Substitutions in an antibody Fv directed at a glutathione S-transferase domain-containing protein

Target, a glutathione S-transferase domain-containing protein: MPKLPHIVHITERSLWEAAREAGTYEVSTRGRTLQEEGFIHFSTREQLPRIAALLYGDYEGPDELVVLVVDPALLGVPVRYDAMPPHGEEFPHVYGPVRVDAVVDVEPWG

Starting Fv, with heavy (H:) and light (L:) chains each numbered sequentially: VH: QVQLQESGPGLVKPSQTLSLTCSFSGFSESISSMTSGWIRQPSGKGLEWLAYINPINNEYYNPSLKSRLTISKDTSKNQVSLKITSVTAADTAVYFCARLYFGIFVYWGQGTLVTVSS VL: DIQMTQSTSSLSASVGDRVTITCRASQRIYSKLAWYQQKPGKAVKLLIRYASQLVSGVPSRFSGSGSGTDYTLTISSLQQEDFATYFCQQFRRNPLTFGQGTKLEIK

Here is the predicted structure of the unmutated complex.
């Protein structure tokens, strides 16, 4: 398995805090879960601003948005860069729950 | 060029099981990493989502038909299939397969007509 | 379940017209709405995702807008190839549901 750079995921702080207590994070995108989609959608840092605008452009709170920084080597589940249809742009997809120990940093968004 | 192609029986008698297969071709990915599913459209009417299956093999069904539907996939053949048990005339429709991404139907087949008639 | 309503089932227009098709959700869907074009004998085509994001390869005369429960698809200058049936679809929650469709017909 090739080594991957750190990957990032924007989410609501309350969802991250709940995951810290549960031991795993299982939200794919705003309003969609790992169970529903079969993977958790991640971005590279360069991709993140566009994805944040797409998913959270209408976001009014009350929660703070945060960025989870993940080391793929710590995940223990497959990571693949898959094309987002129909555009063909590739994004990192995590095919399982994110262990909280794989989150190496949490950064505020915006 | 990517293609989804439905295959089905055309005509099915009431109370029988309707079986449909969709073949995926031209994609660089296997269906094992895709979400795929089925929609139907009775003549002159709207679209009704039926089911999807995702990369971790979780299956989701329209609750109005759930007890009659079975979705499955064969990753070695790059195919997804749908079965509908105990069909009636109300199941007469064009059946589409599709690739989904976060609940959006991003690629569609051309559809196959299934008629339920004595 | 979220119901999607397209109150206009059929719309007549001429080439060059500006056309607006509306769609209403029974509850807030947070811009989780897609628009599709259906022509007889052809695969259904995704036009717009997330209410306003035009899919690559779709002509720029198509646009989407709206928020909350009320959404619109606009064709700014109708072309011959745009005569088709248009569906909205919410992807906020399962079950995934479609509007009834709006058939755009030549006048």
């Amino acid at each position: 398995m090739p080594k991957l750079p750190h990957i990032v995921h924007i989410t609501e702080r309350s969802l991250w805090e709940a995951a810290r207590e549960a031991g795993t994070y299982e939200v794919s995108t705003r309003g969609r879960t790992l169970q529903e989609e079969g993977f958790i959608h991640f971005s590279t840092r360069e991709q993140l601003p566009r994805i944040a605008a797409l998913l959270y452009g209408d976001y009014e709170g009350p929660d703070e948005l945060v960025v989870l920084v993940v080391d793929p080597a710590l995940l223990g589940v497959p990571v693949r860069y898959d094309a987002m249809p129909p555009h063909g742009e590739e994004f990192p997809h995590v095919y399982g729950p994110v262990r909280v120990d794989a989150v190496v940093d949490v950064e505020p968004w915006g | 060029q990517v293609q989804l192609q439905e295959s089905g029986p055309g005509l099915v008698k009431p109370s029988q099981t309707l079986s449909l297969t969709c073949s995926f071709s031209g994609f660089s990915e296997s269906i094992s990493s895709m979400t795929s599913g089925w929609i139907r459209q009775p003549s002159g009417k709207g679209l009704e989502w039926l089911a999807y299956i995702n990369p971790i093999n979780n299956e989701y069904y329209n609750p109005s038909l759930k007890s009659r539907l079975t979705i499955s996939k064969d990753t070695s053949k790059n195919q997804v299939s749908l079965k509908i048990t105990s069909v009636t005339a109300a199941d007469t429709a064009v059946y589409f397969c599709a690739r989904l991404y976060f609940g959006i139907f991003v690629y569609w087949g051309q559809g196959t007509l299934v008629t339920v008639s004595s | 379940d979220i119901q999607m309503t397209q109150s206009t089932s059929s719309l007549s227009a001429s080439v060059g017209d500006r056309v607006t098709i509306t769609c209403r959700a029974s509850q807030r869907i947070y811009s989780k709405l897609a628009w599709y074009q259906q022509k007889p004998g052809k695969a259904v085509k995704l036009l717009i995702r997330y209410a306003s994001q035009l899919v690559s390869g779709v002509p720029s005369r198509f646009s989407g807008s709206g928020s909350g429960t009320d959404y619109t698809l606009t064709i700014s200058s109708l072309q011959q190839e745009d005569f088709a049936t248009y569906f909205c679809q919410q992807f906020r929650r399962n079950p995934l549901t479609f509007g009834q469709g709006t058939k755009l017909e030549i006048k």

All structures and binding outcomes described here came from computation, and none was measured in an experiment.

Mutant 1. The starting sequence received two substitutions, Y to H at position H:101 in CDR-H3 and R to S at framework position L:49. The tyrosine had lain against target F39, M84, P85 and H93, hydrogen-bonding to H93, while the arginine had bonded to target H87. The mutant ranked about level with the parent sequence and was not kept. The histidine retained M84 and P85, the serine made no lasting contact, and H:R99 lost touch with target P85. The contacts did not explain why these losses were tolerated.

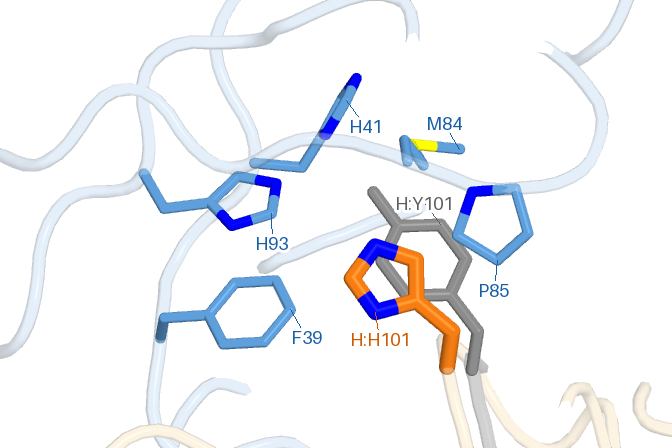
Y to H at H:101 beside target F39, M84, P85 and H93, with the old side chain gray, the new one orange and target residues blue. Each close-up shows one of several predicted models, with close polar atoms joined by dashes; the text goes by what most predictions agree on, which may be fewer bonds.

Mutant 2. F to N at position H:102 in CDR-H3 was paired with V to T at position L:55 in CDR-L2. The phenylalanine had touched target S28, T29, R32, E37, F39 and H41, its backbone hydrogen-bonding to E37; the valine had grazed target P86 and H87. Predicted binding was essentially unchanged, and the parent sequence stood. The asparagine kept only the backbone bond, the threonine settled against P86, and L:Y30 and L:K32 came to rest on target R30. These light-chain gains may have offset the missing ring.

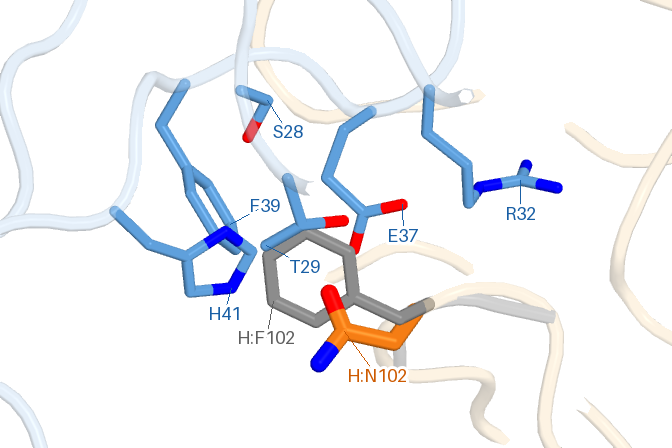
F to N at H:102 among target S28, T29, R32, E37, F39 and H41.

Mutant 3. F to L at position H:102 replaced the same ring, with its broad contacts around target T29, E37 and F39. This mutant was predicted to bind more tightly and became the parent sequence. Leucine preserved those contacts and the backbone bond to E37, giving up target S28, R32 and H41. L:K32 gained a hydrogen bond to T29, and both it and L:Y30 leaned against target R30. A smaller hydrophobic residue probably let CDR-L1 approach while retaining packing that asparagine could not supply.

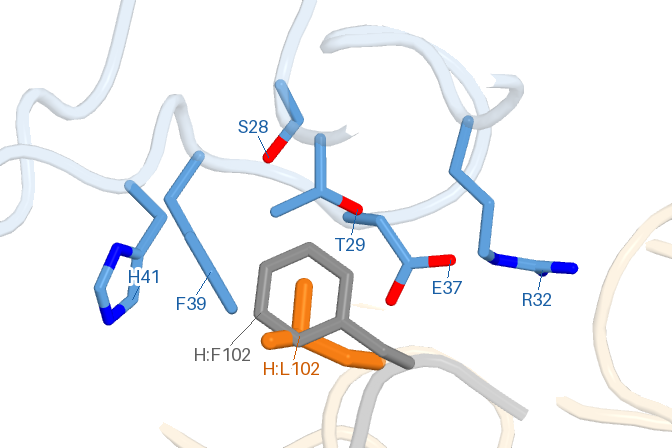
F to L at H:102 among target S28, T29, R32, E37, F39 and H41.

Mutant 4. T to H at position H:35 in CDR-H1 changed a residue that only brushed target E37. The substitution was predicted to weaken binding and was dropped. Histidine pressed against E37 and hydrogen-bonded to it and to the backbone of target E36, but H:P55 lost contact with target Y95. Accommodating the larger ring may have shifted CDR-H2, or burying its polar atoms may have cost more than the new bonds repaid.

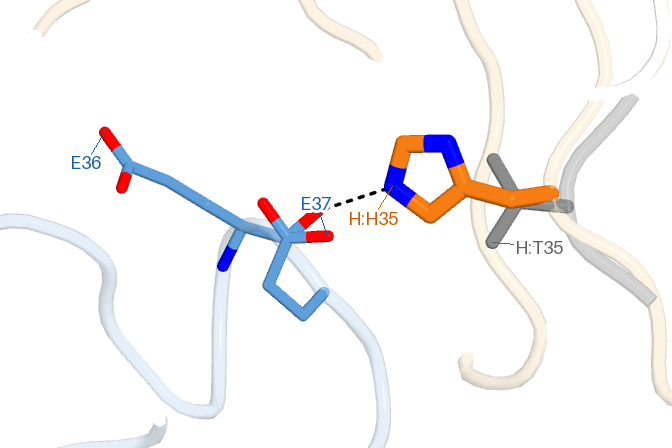
T to H at H:35 next to target E36 and E37.

Mutant 5. Y to F at position H:60 in CDR-H2 altered a tyrosine that lay along target Q35 and E36 and hydrogen-bonded to the Q35 backbone. The ranking hardly moved, and the parent sequence was retained. Phenylalanine kept the ring contacts without the hydrogen bond. That bond evidently contributed little, as often happens when water can satisfy the same groups.

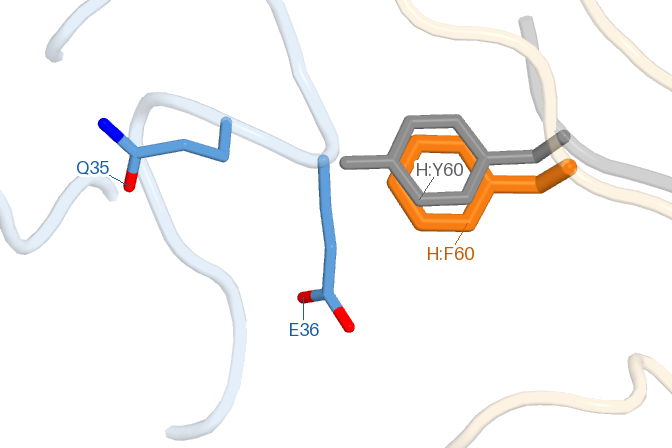
Y to F at H:60 alongside target Q35 and E36.

Mutant 6. Y to F at position H:101 made the same chemical change in the ring that contacted target F39, M84, P85 and H93 and bonded to H93. The mutant was predicted to bind far more weakly and was discarded. Phenylalanine touched the same residues but could not form the hydrogen bond, perhaps leaving H93 covered and without a partner. Mutant 1 had also lacked this bond, so its absence alone seemed an incomplete explanation. The smaller, polar histidine there may have admitted water, although the accompanying light-chain substitution clouded the comparison.

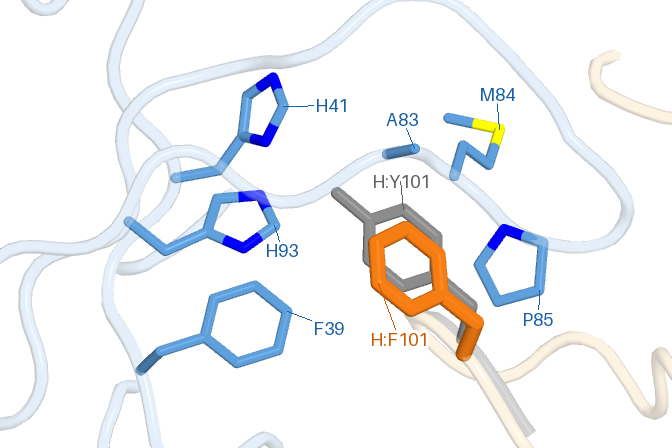
Y to F at H:101 with target F39, H41, A83, M84, P85 and H93.

Mutant 7. L to D at position L:96 in CDR-L3 put an acid where leucine had made only glancing contact with target R32. Predicted binding stayed about the same, so the leucine remained. The aspartate formed a salt bridge with R32 and L:N94 gained a hydrogen bond to target E36, but H:Y52 lost its bond to R32. The arginine appeared to have exchanged partners for no net benefit.

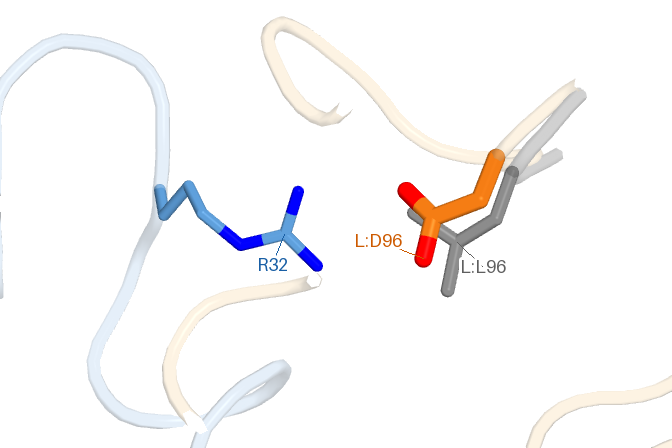
L to D at L:96 near target R32.

Mutant 8. G to K at position H:103 in CDR-H3 added a long, charged side chain where glycine had scarcely reached target R32 and E37. The mutant ranked lower and was set aside. Lysine contacted both and formed a salt bridge with target E36, but its charge and that of L:K32 now lay near the positive R32. H:Y52 lost its bond to R32, and the H:L102 backbone switched from E37 to R32. H:I56 reached target L34, while L:Y30 left target R30. Repulsion and rearranged hydrogen bonds probably outweighed the salt bridge.

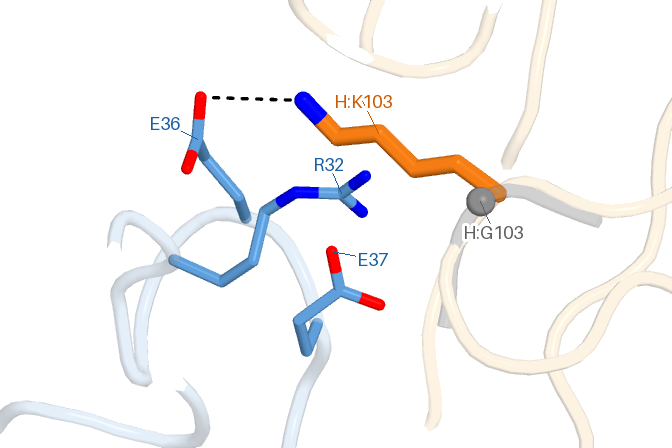
G to K at H:103 with target R32, E36 and E37.

Mutant 9. S to V at position H:33 in CDR-H1 was combined with I to L at position H:56 in CDR-H2. The serine had skimmed target R80, and the isoleucine had rested on target G38. Together the substitutions were predicted to strengthen binding, and both entered the parent sequence. Valine fitted against target R80 and Y95, and leucine added target L34 while keeping G38, although L:R92 lost a hydrogen bond to the target R30 backbone. Greater burial of nonpolar surface was a likely cause, but neither substitution could be credited separately.

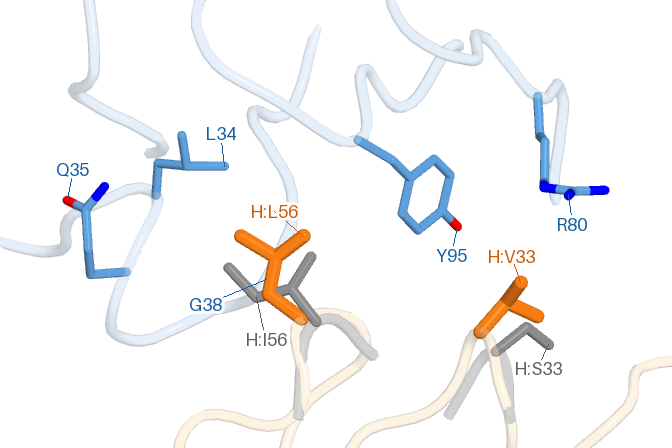
S to V at H:33 and I to L at H:56 with target L34, Q35, G38, R80 and Y95.

Mutant 10. F to Y at position L:91 in CDR-L3 modified a residue whose backbone hydrogen-bonded to target R32. The mutant ranked alongside the parent sequence and was not adopted. Tyrosine made the same backbone bond, and its hydroxyl apparently found nothing useful on the target.

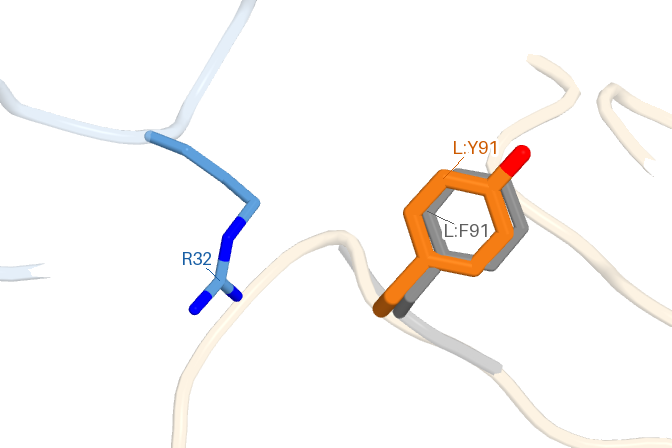
F to Y at L:91 beside target R32.

Mutant 11. R to K at position L:28 in CDR-L1 exchanged a residue with no persistent target contact. No appreciable change in binding was predicted, and the arginine stayed. Lysine likewise failed to engage the target, consistent with a conservative exchange outside the contact surface.

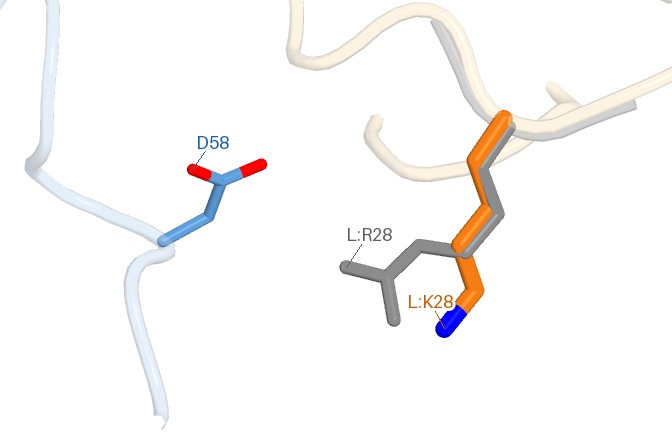
R to K at L:28, shown with target D58.

Mutant 12. Y to L at position H:107 in CDR-H3 replaced a ring that sat against target P86. The ranking was about the same, leaving the parent sequence in place. Leucine had no stable contact with the target. Aromatic rings often pair favorably with proline, but this pairing seemed to contribute little.

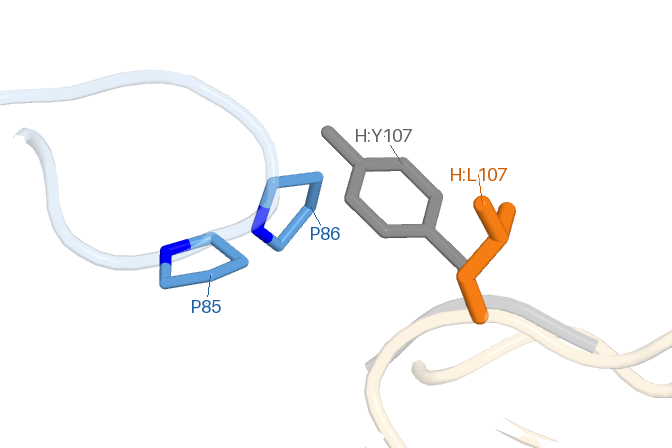
Y to L at H:107 with target P85 and P86.

Mutant 13. N to W at position H:54 in CDR-H2 replaced an asparagine that hydrogen-bonded to the backbone of target Q35 and E36 and nestled against target E37 and G38. The substitution was predicted to weaken binding greatly and was rejected. The mutant could not be placed reliably on the target, so its contacts were unknown. Most likely, the bulky indole could neither fit so close to the target loop nor reproduce the amide's hydrogen bonds.

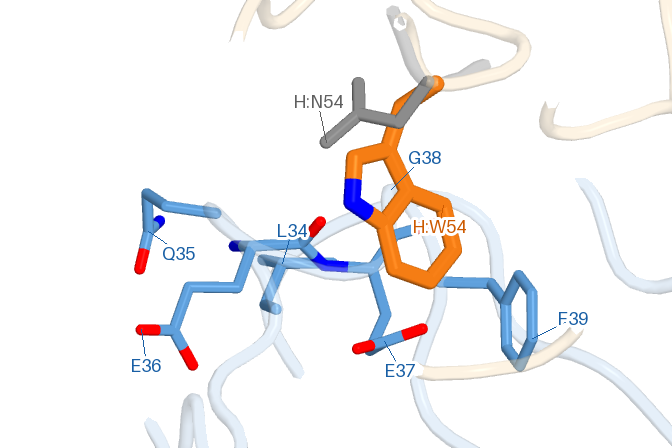
N to W at H:54, overlaid on the pose of the parent sequence, with target L34 through F39.

Mutant 14. K to Q at position L:32 in CDR-L1 neutralized a lysine that lay against target R30 and hydrogen-bonded to its backbone and to target T29. The mutant ranked higher and became the parent sequence. Glutamine kept only the bond to the R30 backbone, while H:Y107 gained a hydrogen bond to the backbone of target P86. A neutral donor plausibly suited this spot because it served the backbone without bringing positive charge near target R30 and R32.

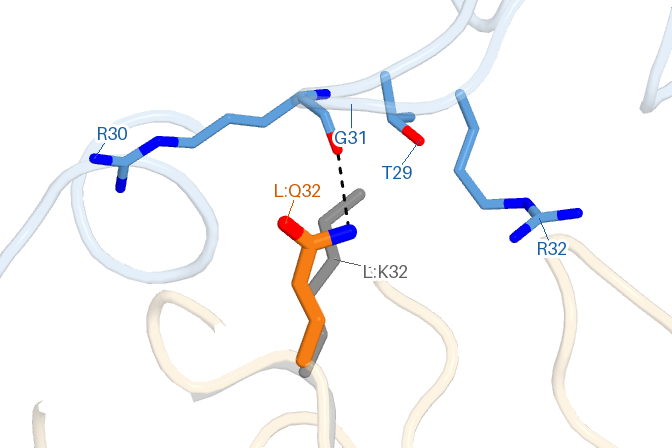
K to Q at L:32 beside target T29, R30, G31 and R32.

Mutant 15. Y to F at position H:60 was joined by R to Y at framework position L:49. The tyrosine had contacted target Q35 and E36 and bonded to the Q35 backbone; the arginine, in this parent sequence, had bonded to the backbone of target P85. Predicted binding was little altered, and neither substitution was kept. H:F60 retained the ring contacts, and L:Y49 met target H87 through both packing and a hydrogen bond. Against that, H:R99 left P85 and H:Y107 lost its bond to target P86, so gains and losses may have cancelled.

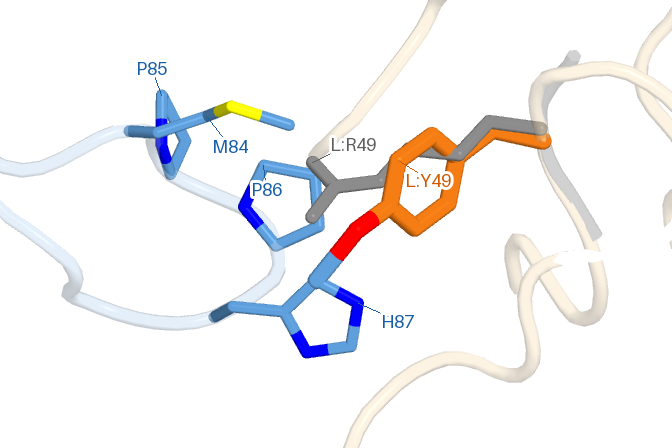
R to Y at L:49 with target M84, P85, P86 and H87.

Mutant 16. Y to R at position L:30 in CDR-L1 came with Q to N at position L:53 in CDR-L2. The old residues had touched target R30 and L54, respectively. The mutant ranked on a par with the parent sequence, which was retained. Asparagine preserved the L54 contact. The new arginine formed a salt bridge with target E12 and bonded through its backbone to target R30, whose own backbone regained a bond from L:R92. Repulsion between L:R30 and the nearby target R30 may have absorbed these gains.

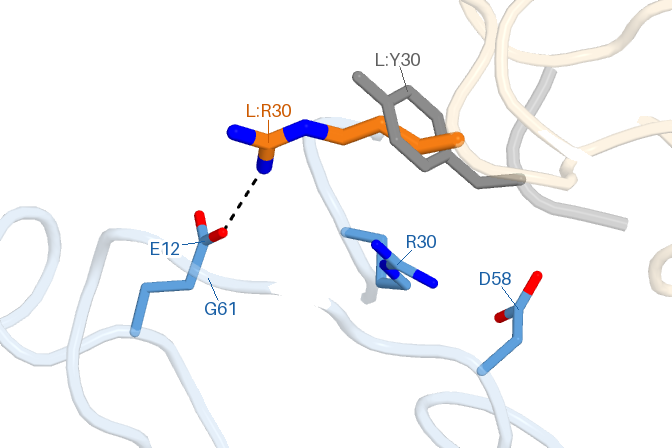
Y to R at L:30 with target E12, R30, D58 and G61.

Mutant 17. Y to A at position H:60 removed both the ring that flanked target Q35 and E36 and the hydroxyl bonded to the Q35 backbone. Binding was predicted to remain about the same, and the substitution was not carried forward. Alanine made no sustained contact, but H:N58 moved against Q35. Taken with the phenylalanine mutants, this suggested that the tyrosine was dispensable, perhaps because its neighbor could partly fill in.

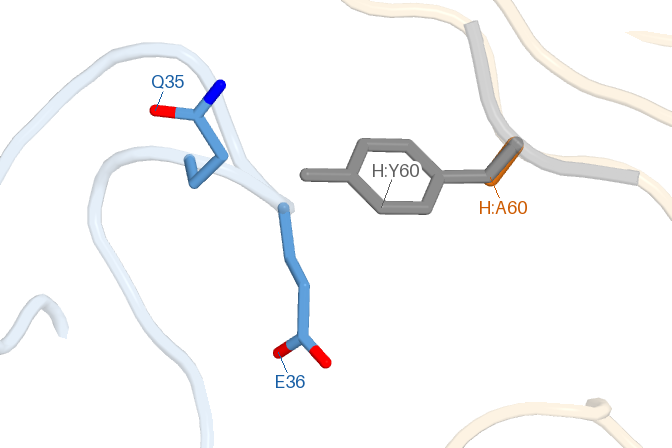
Y to A at H:60 with target Q35 and E36.

The best design overall was mutant 14, which ranked far higher than the starting sequence and had a confidently predicted interface. It carried S to V at position H:33, I to L at position H:56, F to L at position H:102 and K to Q at position L:32.

Final sequence: VH: QVQLQESGPGLVKPSQTLSLTCSFSGFSESISVMTSGWIRQPSGKGLEWLAYINPLNNEYYNPSLKSRLTISKDTSKNQVSLKITSVTAADTAVYFCARLYLGIFVYWGQGTLVTVSS VL: DIQMTQSTSSLSASVGDRVTITCRASQRIYSQLAWYQQKPGKAVKLLIRYASQLVSGVPSRFSGSGSGTDYTLTISSLQQEDFATYFCQQFRRNPLTFGQGTKLEIK

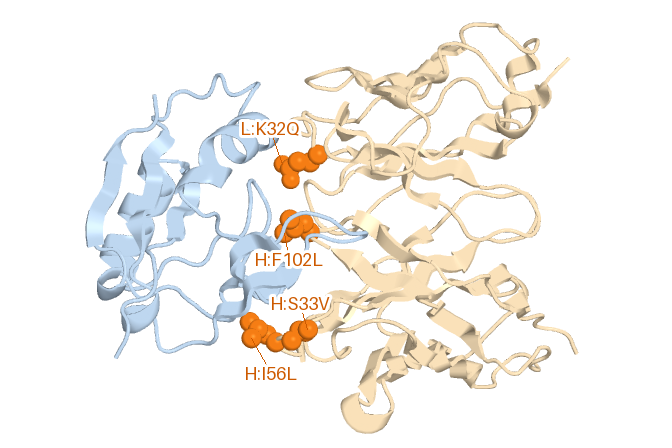
The final complex, with the target pale blue, the binder pale orange and side chains that differ from the start as orange spheres.

The predictions favored a binder that gripped the target stretch from T29 to F39, often through its backbone, while also covering target M84, P85 and H93. The clearest anchors were H:N54, a small amide bonded to the backbone of target Q35 and E36, and H:Y101, a ring with a polar tip for target H93. Around them, aliphatic residues of moderate size were preferred: leucine at H:102, and valine at H:33 with leucine at H:56, tested only as a pair. At L:32, beside the target's arginines, a neutral hydrogen-bond donor ranked above lysine.

The predictions disfavored tryptophan at H:54 and phenylalanine at H:101 most strongly. They also argued for keeping H:35 and H:103 small, and for avoiding added positive charge near target R32. H:60, H:107, L:28 and L:91 tolerated the substitutions tried, and new salt bridges brought no predicted gain when they came with a displaced hydrogen bond or a nearby like charge. On this target, the models favored close fit and satisfied polar groups over simply adding contacts.